User: How does this antibody Fv sit on 3-aminobutyryl-CoA ammonia lyase from Lentzea aerocolonigenes?

Target: MTTASLRVRIGGEEGHYGGGLVDGARVLKLFGDVLTEITVRTDGDEGLLSEYTEVKFHAPVRPGDFIEARGSVVRETRLRRVVELTAHKVIAARPDKAETAAEVLAEPELVCTATATTVVPREGS

Starting design: VH: QVQLQQSGAELVKPGASVKLSCTPSGFTEPVPQVQWVKQRPEQGLEWIGRIYPLTGNTKYDPKFQGKATITADTSSNTAYLQLSSLTSEDTAVYYCASNFYDSKLGIMLSYWGQGTTVTVSS VL: DIEMTQSPSSLGVSVGEKVTMSCKSSQNLYSELDEDNFLAWYQQKPGQSPKLLIYWASYRASGVPDRFTGTGSGTDFTLTISSVKAEDLAVYYCQQTLQEPYTFGAGTKLELK

Structure prediction before any mutation:
């Protein structure tokens, strides 16, 4: 039942694709930080990302968006932790209204889901 | 005390559908996984499938594909099992369950609901 | 799918006797990467939900008396009750947890003589 979450604001310098969108790799970086926190909580170790089994991008991310990443351990073995991950946009940049405008979303928008496996040290480490 | 609470008994007609619920209590966080198990009268246990409520990701035993649909509502922290096109073969007790290893305690944690009886009357 | 075979289907015993029951899988349940066997044992008393007894073939779940012992590796597994008590009347199921679908054996019913 170990979970972790992380909320960040996407900076202006993180834009790609003509400056209006953020690379999907940025979301995976958030997932990496969530996974590290999970294995620190479960095992006192940063662990090692072994694989992503599934990664799906559901919506774009823009500079100025606030993204909340969450992870939950769904399967544990002695040496592996399988984690289900989500990322939601909780605040959306609104450059269509004004350069600095943003909107707190009544319902967070699902941006990405993933399944990852981390490896942890054998007991006693 | 952590528990899985299941919805009450169902008496239904052949051809109908039924939706069973499973809600954890005593958890401070959402349950990461819910599994469903069928047990016909005086018979063994059959694994139906599971859901990861955070993502909605599901997996089913092939025997139950088309029969069972597993969903979760994260706002209510509730998982559901829907059974469609009911026949007498669907008369059973249906359990929800969740099992996790706690690396700090070195033990598997196991939670089972009390079961929901579904009776399909001819 | 991994097939799980339990024997015997039922077993009559007296209080204080030692009991063993068998569970066999159609595939190797030992994972070299995890150095564990993905096999669980459950107890289901009449009118009750199943309760986890043993996980990873040999580890007792919290609150399980030490008279319950799981042994075995690979494809052959045994549950032993060293000295049966009246409260141990139940059906015992094994389950493989290596790969989905996580299949169960048909169960061994323990009855008092």
């Amino acid at each position: 039942m170990t979970t972790a979450s992380l909320r960040v604001r996407i900076g202006g310098e993180e834009g790609h694709y003509g400056g209006g969108l953020v690379d999907g790799a940025r979301v995976l970086k958030l997932f990496g930080d969530v996974l590290t926190e999970i294995t620190v909580r479960t095992d006192g170790d940063e662990g090692l990302l072994s694989e992503y089994t599934e990664v799906k991008f559901h919506a774009p991310v823009r500079p100025g968006d606030f993204i909340e990443a969450r992870g939950s351990v769904v399967r544990e073995t002695r040496l592996r932790r399988v984690v289900e991950l989500t990322a939601h946009k909780v605040i959306a940049a609104r450059p269509d209204k004004a350069e600095t405008a943003a909107e707190v979303l009544a319902e967070p928008e699902l941006v990405c889901t993933a399944t990852a496996t981390t490896v942890v040290p054998r007991e006693g480490s | 005390q952590v528990q899985l609470q299941q919805s009450g008994a169902e008496l239904v007609k052949p051809g109908a559908s039924v939706k069973l619920s499973c809600t954890p209590s005593g958890f401070t966080e959402p349950v990461p996984q819910v599994q469903w198990v069928k047990q016909r009268p005086e018979q063994g246990l059959e694994w139906i499938g599971r859901i990861y409520p955070l993502t909605g990701n599901t997996k089913y035993d092939p025997k139950f594909q088309g029969k069972a649909t597993i969903t979760a509502d994260t706002s209510s922290n509730t998982a559901y099992l829907q059974l469609s096109s009911l026949t007498s073969e669907d008369t059973a007790v249906y359990y929800c369950a969740s099992n996790f290893y706690d690396s700090k305690l070195g033990i598997m944690l196991s939670y089972w609901g009390q079961g929901t009886t579904v009776t399909v009357s001819s | 799918d991994i097939e799980m075979t339990q024997s015997p289907s039922s077993l009559g015993v007296s209080v204080g006797e030692k009991v063993t029951m068998s569970c066999k899988s159609s595939q190797n349940l030992y994972s070299e990467l995890d150095e564990d066997n993905f096999l669980a044992w459950y107890q289901q008393k009449p009118g009750q939900s199943p309760k986890l007894l043993i996980y990873w073939a040999s580890y007792r779940a919290s609150g399980v008396p030490d008279r319950f012992t799981g042994t075995g590796s690979g494809t052959d597994f045994t549950l032993t009750i060293s000295s049966v008590k009246a409260e141990d009347l139940a059906v015992y199921y094994c389950q493989q947890t290596l790969q989905e679908p996580y299949t169960f054996g048909a169960g061994t019913k323990l009855e008092l003589k």

Expert: VH covers target M1, V74 and the strand around E84, while an acidic VL loop meets R78, R80 and R122. Binder residues, numbered sequentially along each chain, carry VH or VL; the rest are the target's. All structures and outcomes here are computed, not measured.

User: Does VH Y111R + VL D34N hurt binding?

Expert: Yes, predicted binding falls sharply, leaving no reliable pose. VL D34 hydrogen-bonds to T77 and the L79 backbone beside R80, where its charge may matter. VH Y111 has no steady contact, but could support its loop.

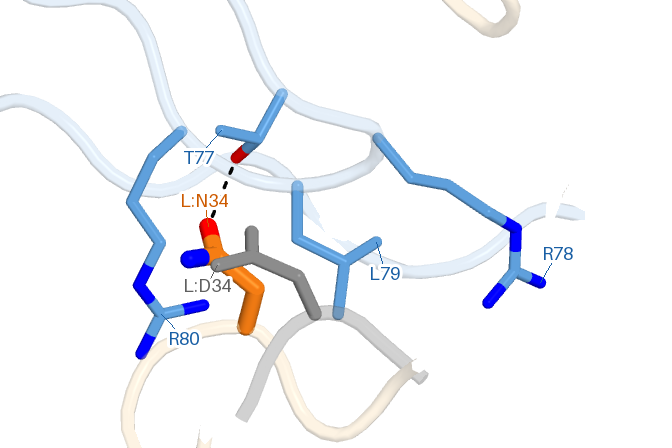
VL D34N near T77, R78, L79 and R80, with old side chains gray, new ones orange and target residues blue. Here and below, any dashes link polar atoms that lie close in one sampled model; only those that persist from model to model count as bonds in the text.

User: Characterise the outcome of VH Y52L + VH Y101K.

Expert: Predicted binding is badly impaired, with no dependable placement. The mutations remove rings that rest against V74 and E84 (VH Y52) and E76 (VH Y101).

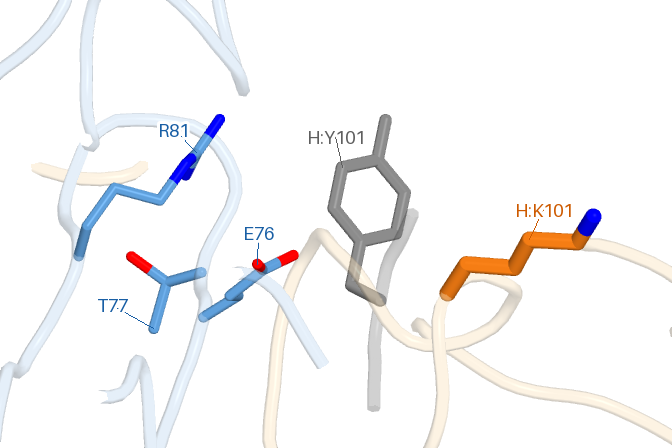
VH Y101K overlaid on the earlier pose, near E76, T77 and R81.

User: Does VH L54T + VH T55A gain affinity?

Expert: No, predicted affinity drops steeply and the pose is uncertain. Threonine is smaller than VH L54, which lies across R70, G71, E84 and T86, and alanine cannot make VH T55's hydrogen bond to E84.

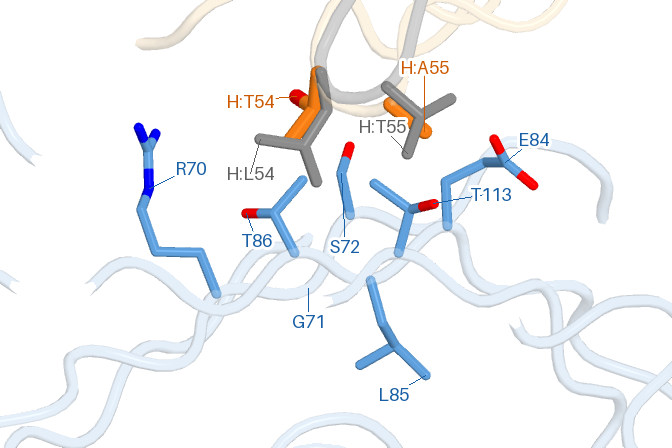
VH L54T + VH T55A overlaid on the earlier pose, near R70, E84 and T86.

User: Does VH L54T + VH T55K + VH Y101H weaken binding?

Expert: Yes, greatly, in the prediction, and no clear pose emerges. Lysine could in principle pair with E84, but here it accompanies smaller side chains at the R70 and E76 contacts.

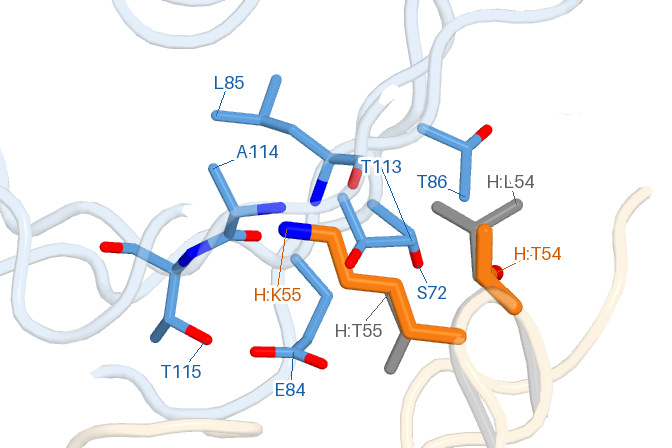
VH T55K + VH L54T overlaid on the earlier pose, near E84, T86 and T113.

User: How does VH L54A + VH Y111Q fare?

Expert: Predicted binding is far weaker, without a trustworthy pose. Alanine probably cannot cover leucine's patch, though the VH Y111 mutation may contribute too.

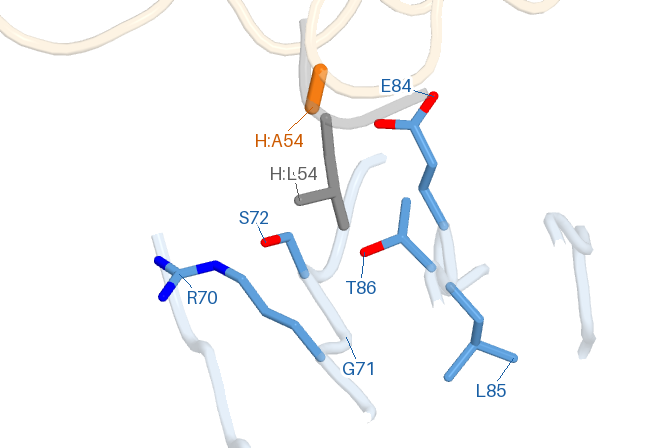
VH L54A near R70, G71, E84 and T86.

User: Does VH L54E + VH T55L + VL L33Y raise affinity?

Expert: No, modelled affinity falls heavily, again without a settled pose. Glutamate might repel E84, leucine lacks the hydroxyl that bonds to it, and tyrosine adds bulk beside R80.

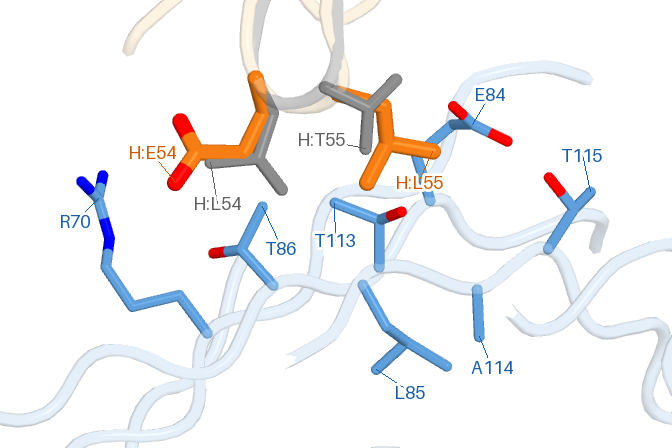
VH T55L + VH L54E overlaid on the earlier pose, near R70, E84 and T86.

User: Does VH Q33V + VH L105E + VL L33Q hurt binding?

Expert: No, it is predicted to help greatly, and this becomes the current lead. VL Q33 adds a hydrogen bond to R80, and VL E35 gains contacts with R78 and L79. VH V33 gives up a bond to the V74 backbone and only grazes that residue, while VH position 105 still has no steady contact. No mutation can be credited individually.

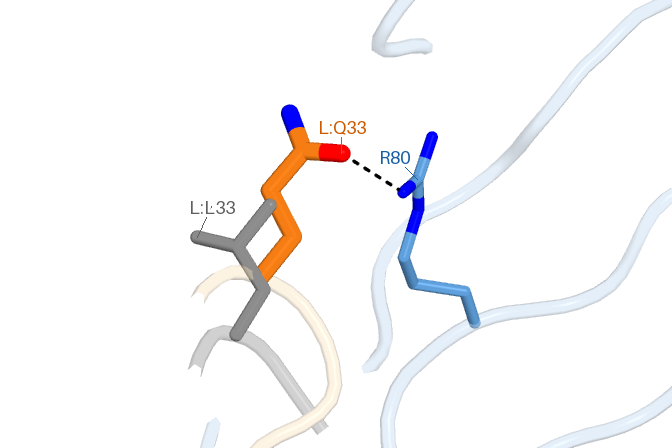
VL L33Q beside R80.

User: Characterise VL S31V + VL F38M + VL L98Y.

Expert: Predicted binding is poorer than the current lead's. Methionine keeps the T77 contact, and valine and tyrosine merely brush R80 and R75. The bonds from VL Q33 to R80 and VL E35 to R78 disappear.

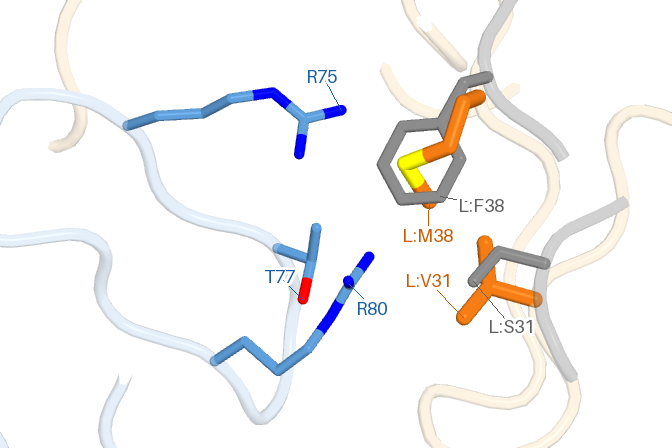
VL F38M + VL S31V near R75, T77 and R80.

User: Is VH E29D + VH Y101L + VL T97L an affinity gain?

Expert: No, predicted affinity is much lower. VH D29 settles against M1 and VL L97 keeps the backbone bond to R75. However, VH L101 meets V73 instead of E76 and VL W56 loses R78, suggesting a shifted fit.

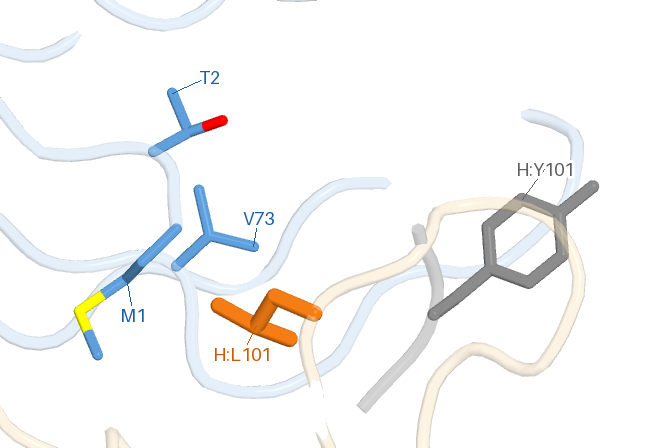
VH Y101L near M1, T2 and V73, with the old binder overlaid on the new pose.

User: Does VH Y52D + VH N57R + VH Y101W harm binding?

Expert: Yes, severely, by prediction. VH R57 gains a salt bridge to E54 and tryptophan retains E76. But VH D52, although bonded to S72, puts negative charge near E84, and VH T55 loses its hold there, which may outweigh the gains.

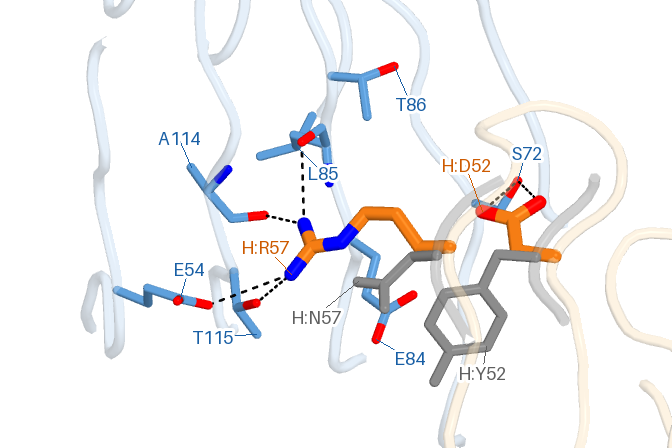
VH N57R + VH Y52D near E54, S72 and E84, with the old binder overlaid on the new pose.

User: What is the outcome of VH P53T + VL Q33L?

Expert: Predicted binding improves, making this the current lead. The restored VL leucine rests on R80 without a hydrogen bond, so that bond appears dispensable. VH T53 has no steady contact, but VH P32 and VH V33 now nestle against V73 and V74, perhaps through a changed loop shape.

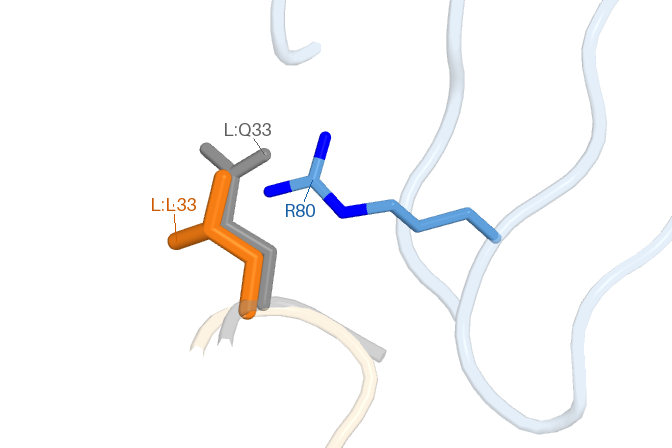
VL Q33L beside R80.

User: Does VH S103A + VL F38L + VL L98D increase affinity?

Expert: No, predicted affinity is essentially unchanged, so the lead stays. Alanine loses hydrogen bonds to the T42 backbone and D43, leucine keeps T77, and VL D98 bonds to R75 through its backbone. Losses and gains may cancel.

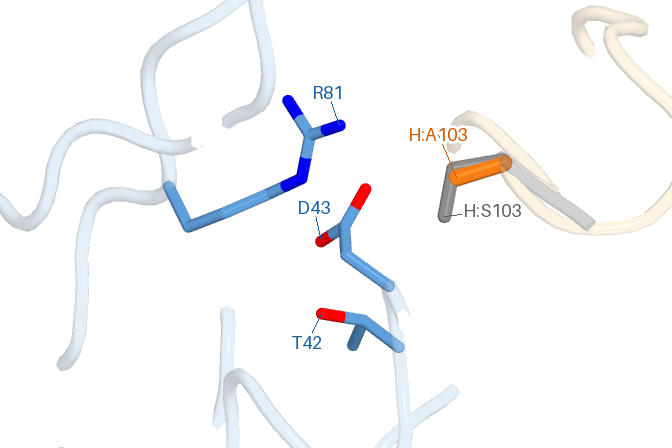
VH S103A near T42, D43 and R81.

User: Does VH V33K + VL T97K + VL Y102H hurt binding?

Expert: Yes, predicted binding weakens. VH K33 trades valine's nonpolar contact with V74 for a bond to its backbone, and histidine loses tyrosine's bond to R75. VL K97 keeps its backbone bond to R75, but brings like charge.

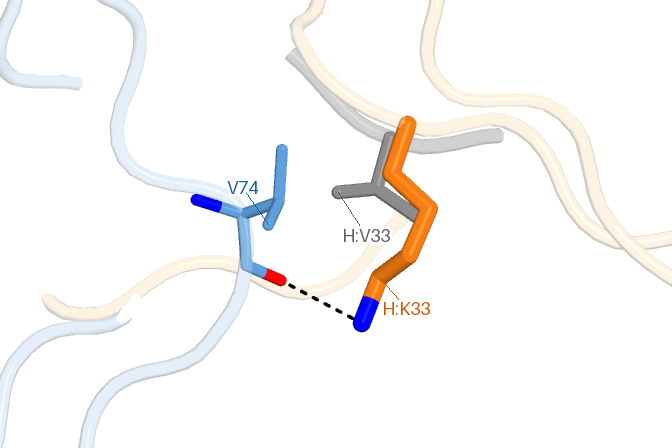
VH V33K beside V74.

User: Characterise VL F38M + VL L98Y on this lead.

Expert: Predicted binding is impaired, now without VL S31V involved. The mutated positions' contacts with T77 and R75 hardly change and explain little, though VL E35 again loses L79.

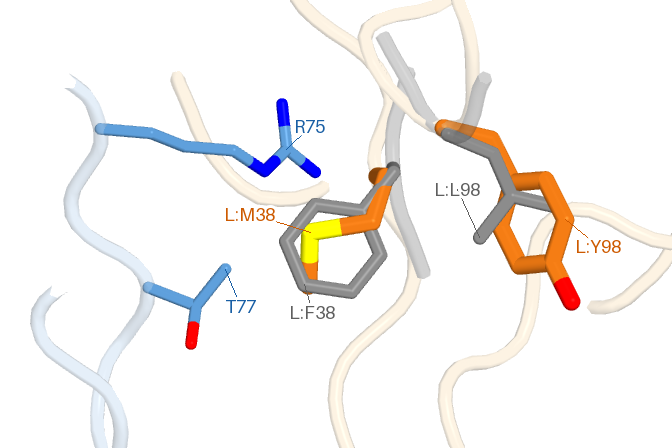
VL F38M + VL L98Y near R75 and T77.

User: Is VH N57R + VL D34Q + VL W56G an affinity gain?

Expert: No, predicted affinity collapses and no convincing pose remains. Glutamine cannot form VL D34's salt bridge with R80, and glycine removes the ring lying on T77 and R78. VH N57 has only glancing contacts to lose.

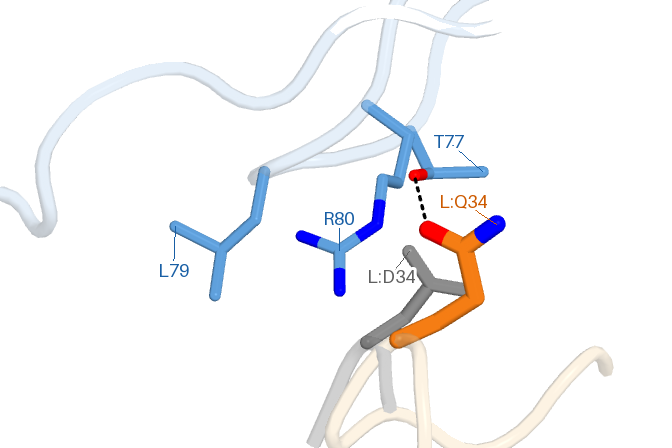
VL D34Q near T77, L79 and R80.

User: Does VH T28N + VH Y101W + VL Y102N weaken binding?

Expert: Yes, in the prediction. Tryptophan preserves the E76 contacts and VH position 28 remains without a steady partner. The likelier cost is VL N102 losing the bond to R75; VH K104 also releases the R41 backbone.

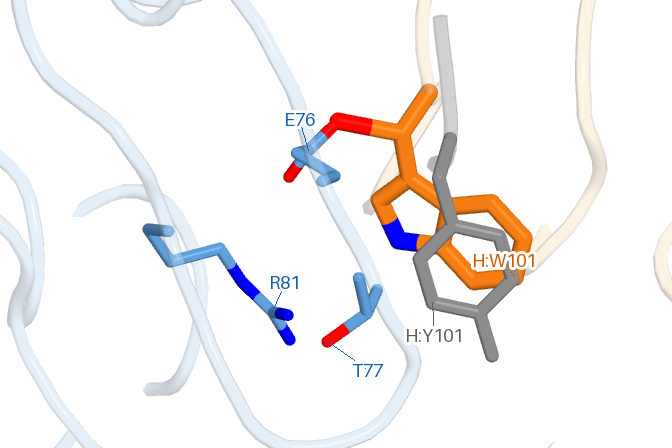
VH Y101W near E76, T77 and R81.

User: How does VH S98L + VH L109Y + VL S31V fare?

Expert: Predicted binding improves, giving a new lead. VH L98 just reaches M1, VL V31 skims R80, and VH Y109 has no steady contact. The effect may be indirect, since VL L33 gains L79 and R122, and VL D34 bonds to the R78 backbone.

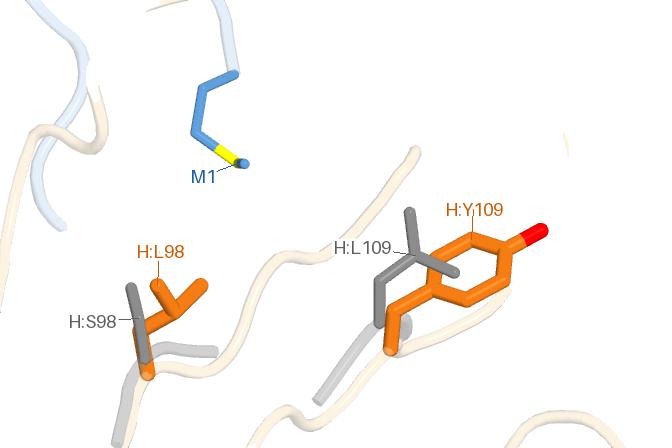
VH S98L + VH L109Y, with target M1.

User: Which design is best overall, and what does this target want?

Expert: That last design, predicted to bind far better than the start, carries VH Q33V + VH P53T + VH S98L + VH L105E + VH L109Y + VL S31V.

Final design: VH: QVQLQQSGAELVKPGASVKLSCTPSGFTEPVPVVQWVKQRPEQGLEWIGRIYTLTGNTKYDPKFQGKATITADTSSNTAYLQLSSLTSEDTAVYYCALNFYDSKEGIMYSYWGQGTTVTVSS VL: DIEMTQSPSSLGVSVGEKVTMSCKSSQNLYVELDEDNFLAWYQQKPGQSPKLLIYWASYRASGVPDRFTGTGSGTDFTLTISSVKAEDLAVYYCQQTLQEPYTFGAGTKLELK

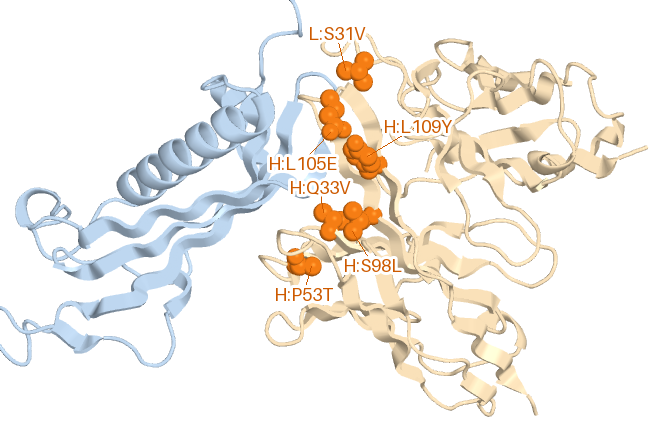
The final complex, target pale blue and binder pale orange, with side chains that differ from the start as orange spheres.

The predictions favor nonpolar cover for M1, V73 and V74 from VH F27, P32, V33 and F100. The strands around R70 and E84 suit an aromatic VH Y52, a hydrophobic VH L54 and the hydroxyl of VH T55, while E76 suits the ring of VH Y101. The basic R78, R80 and R122 favor acidic VL D34, E35 and D36, with VL W56 covering T77 and R78, and VL Y102 hydrogen-bonding to R75.

They disfavor shrinking VH L54, placing acids near E84, neutralising VL D34, shortening VL Y102 and combining VL F38M with VL L98Y. Because mutations come in groups, these preferences are inferences, and extra hydrogen bonds or salt bridges do not guarantee better predicted binding.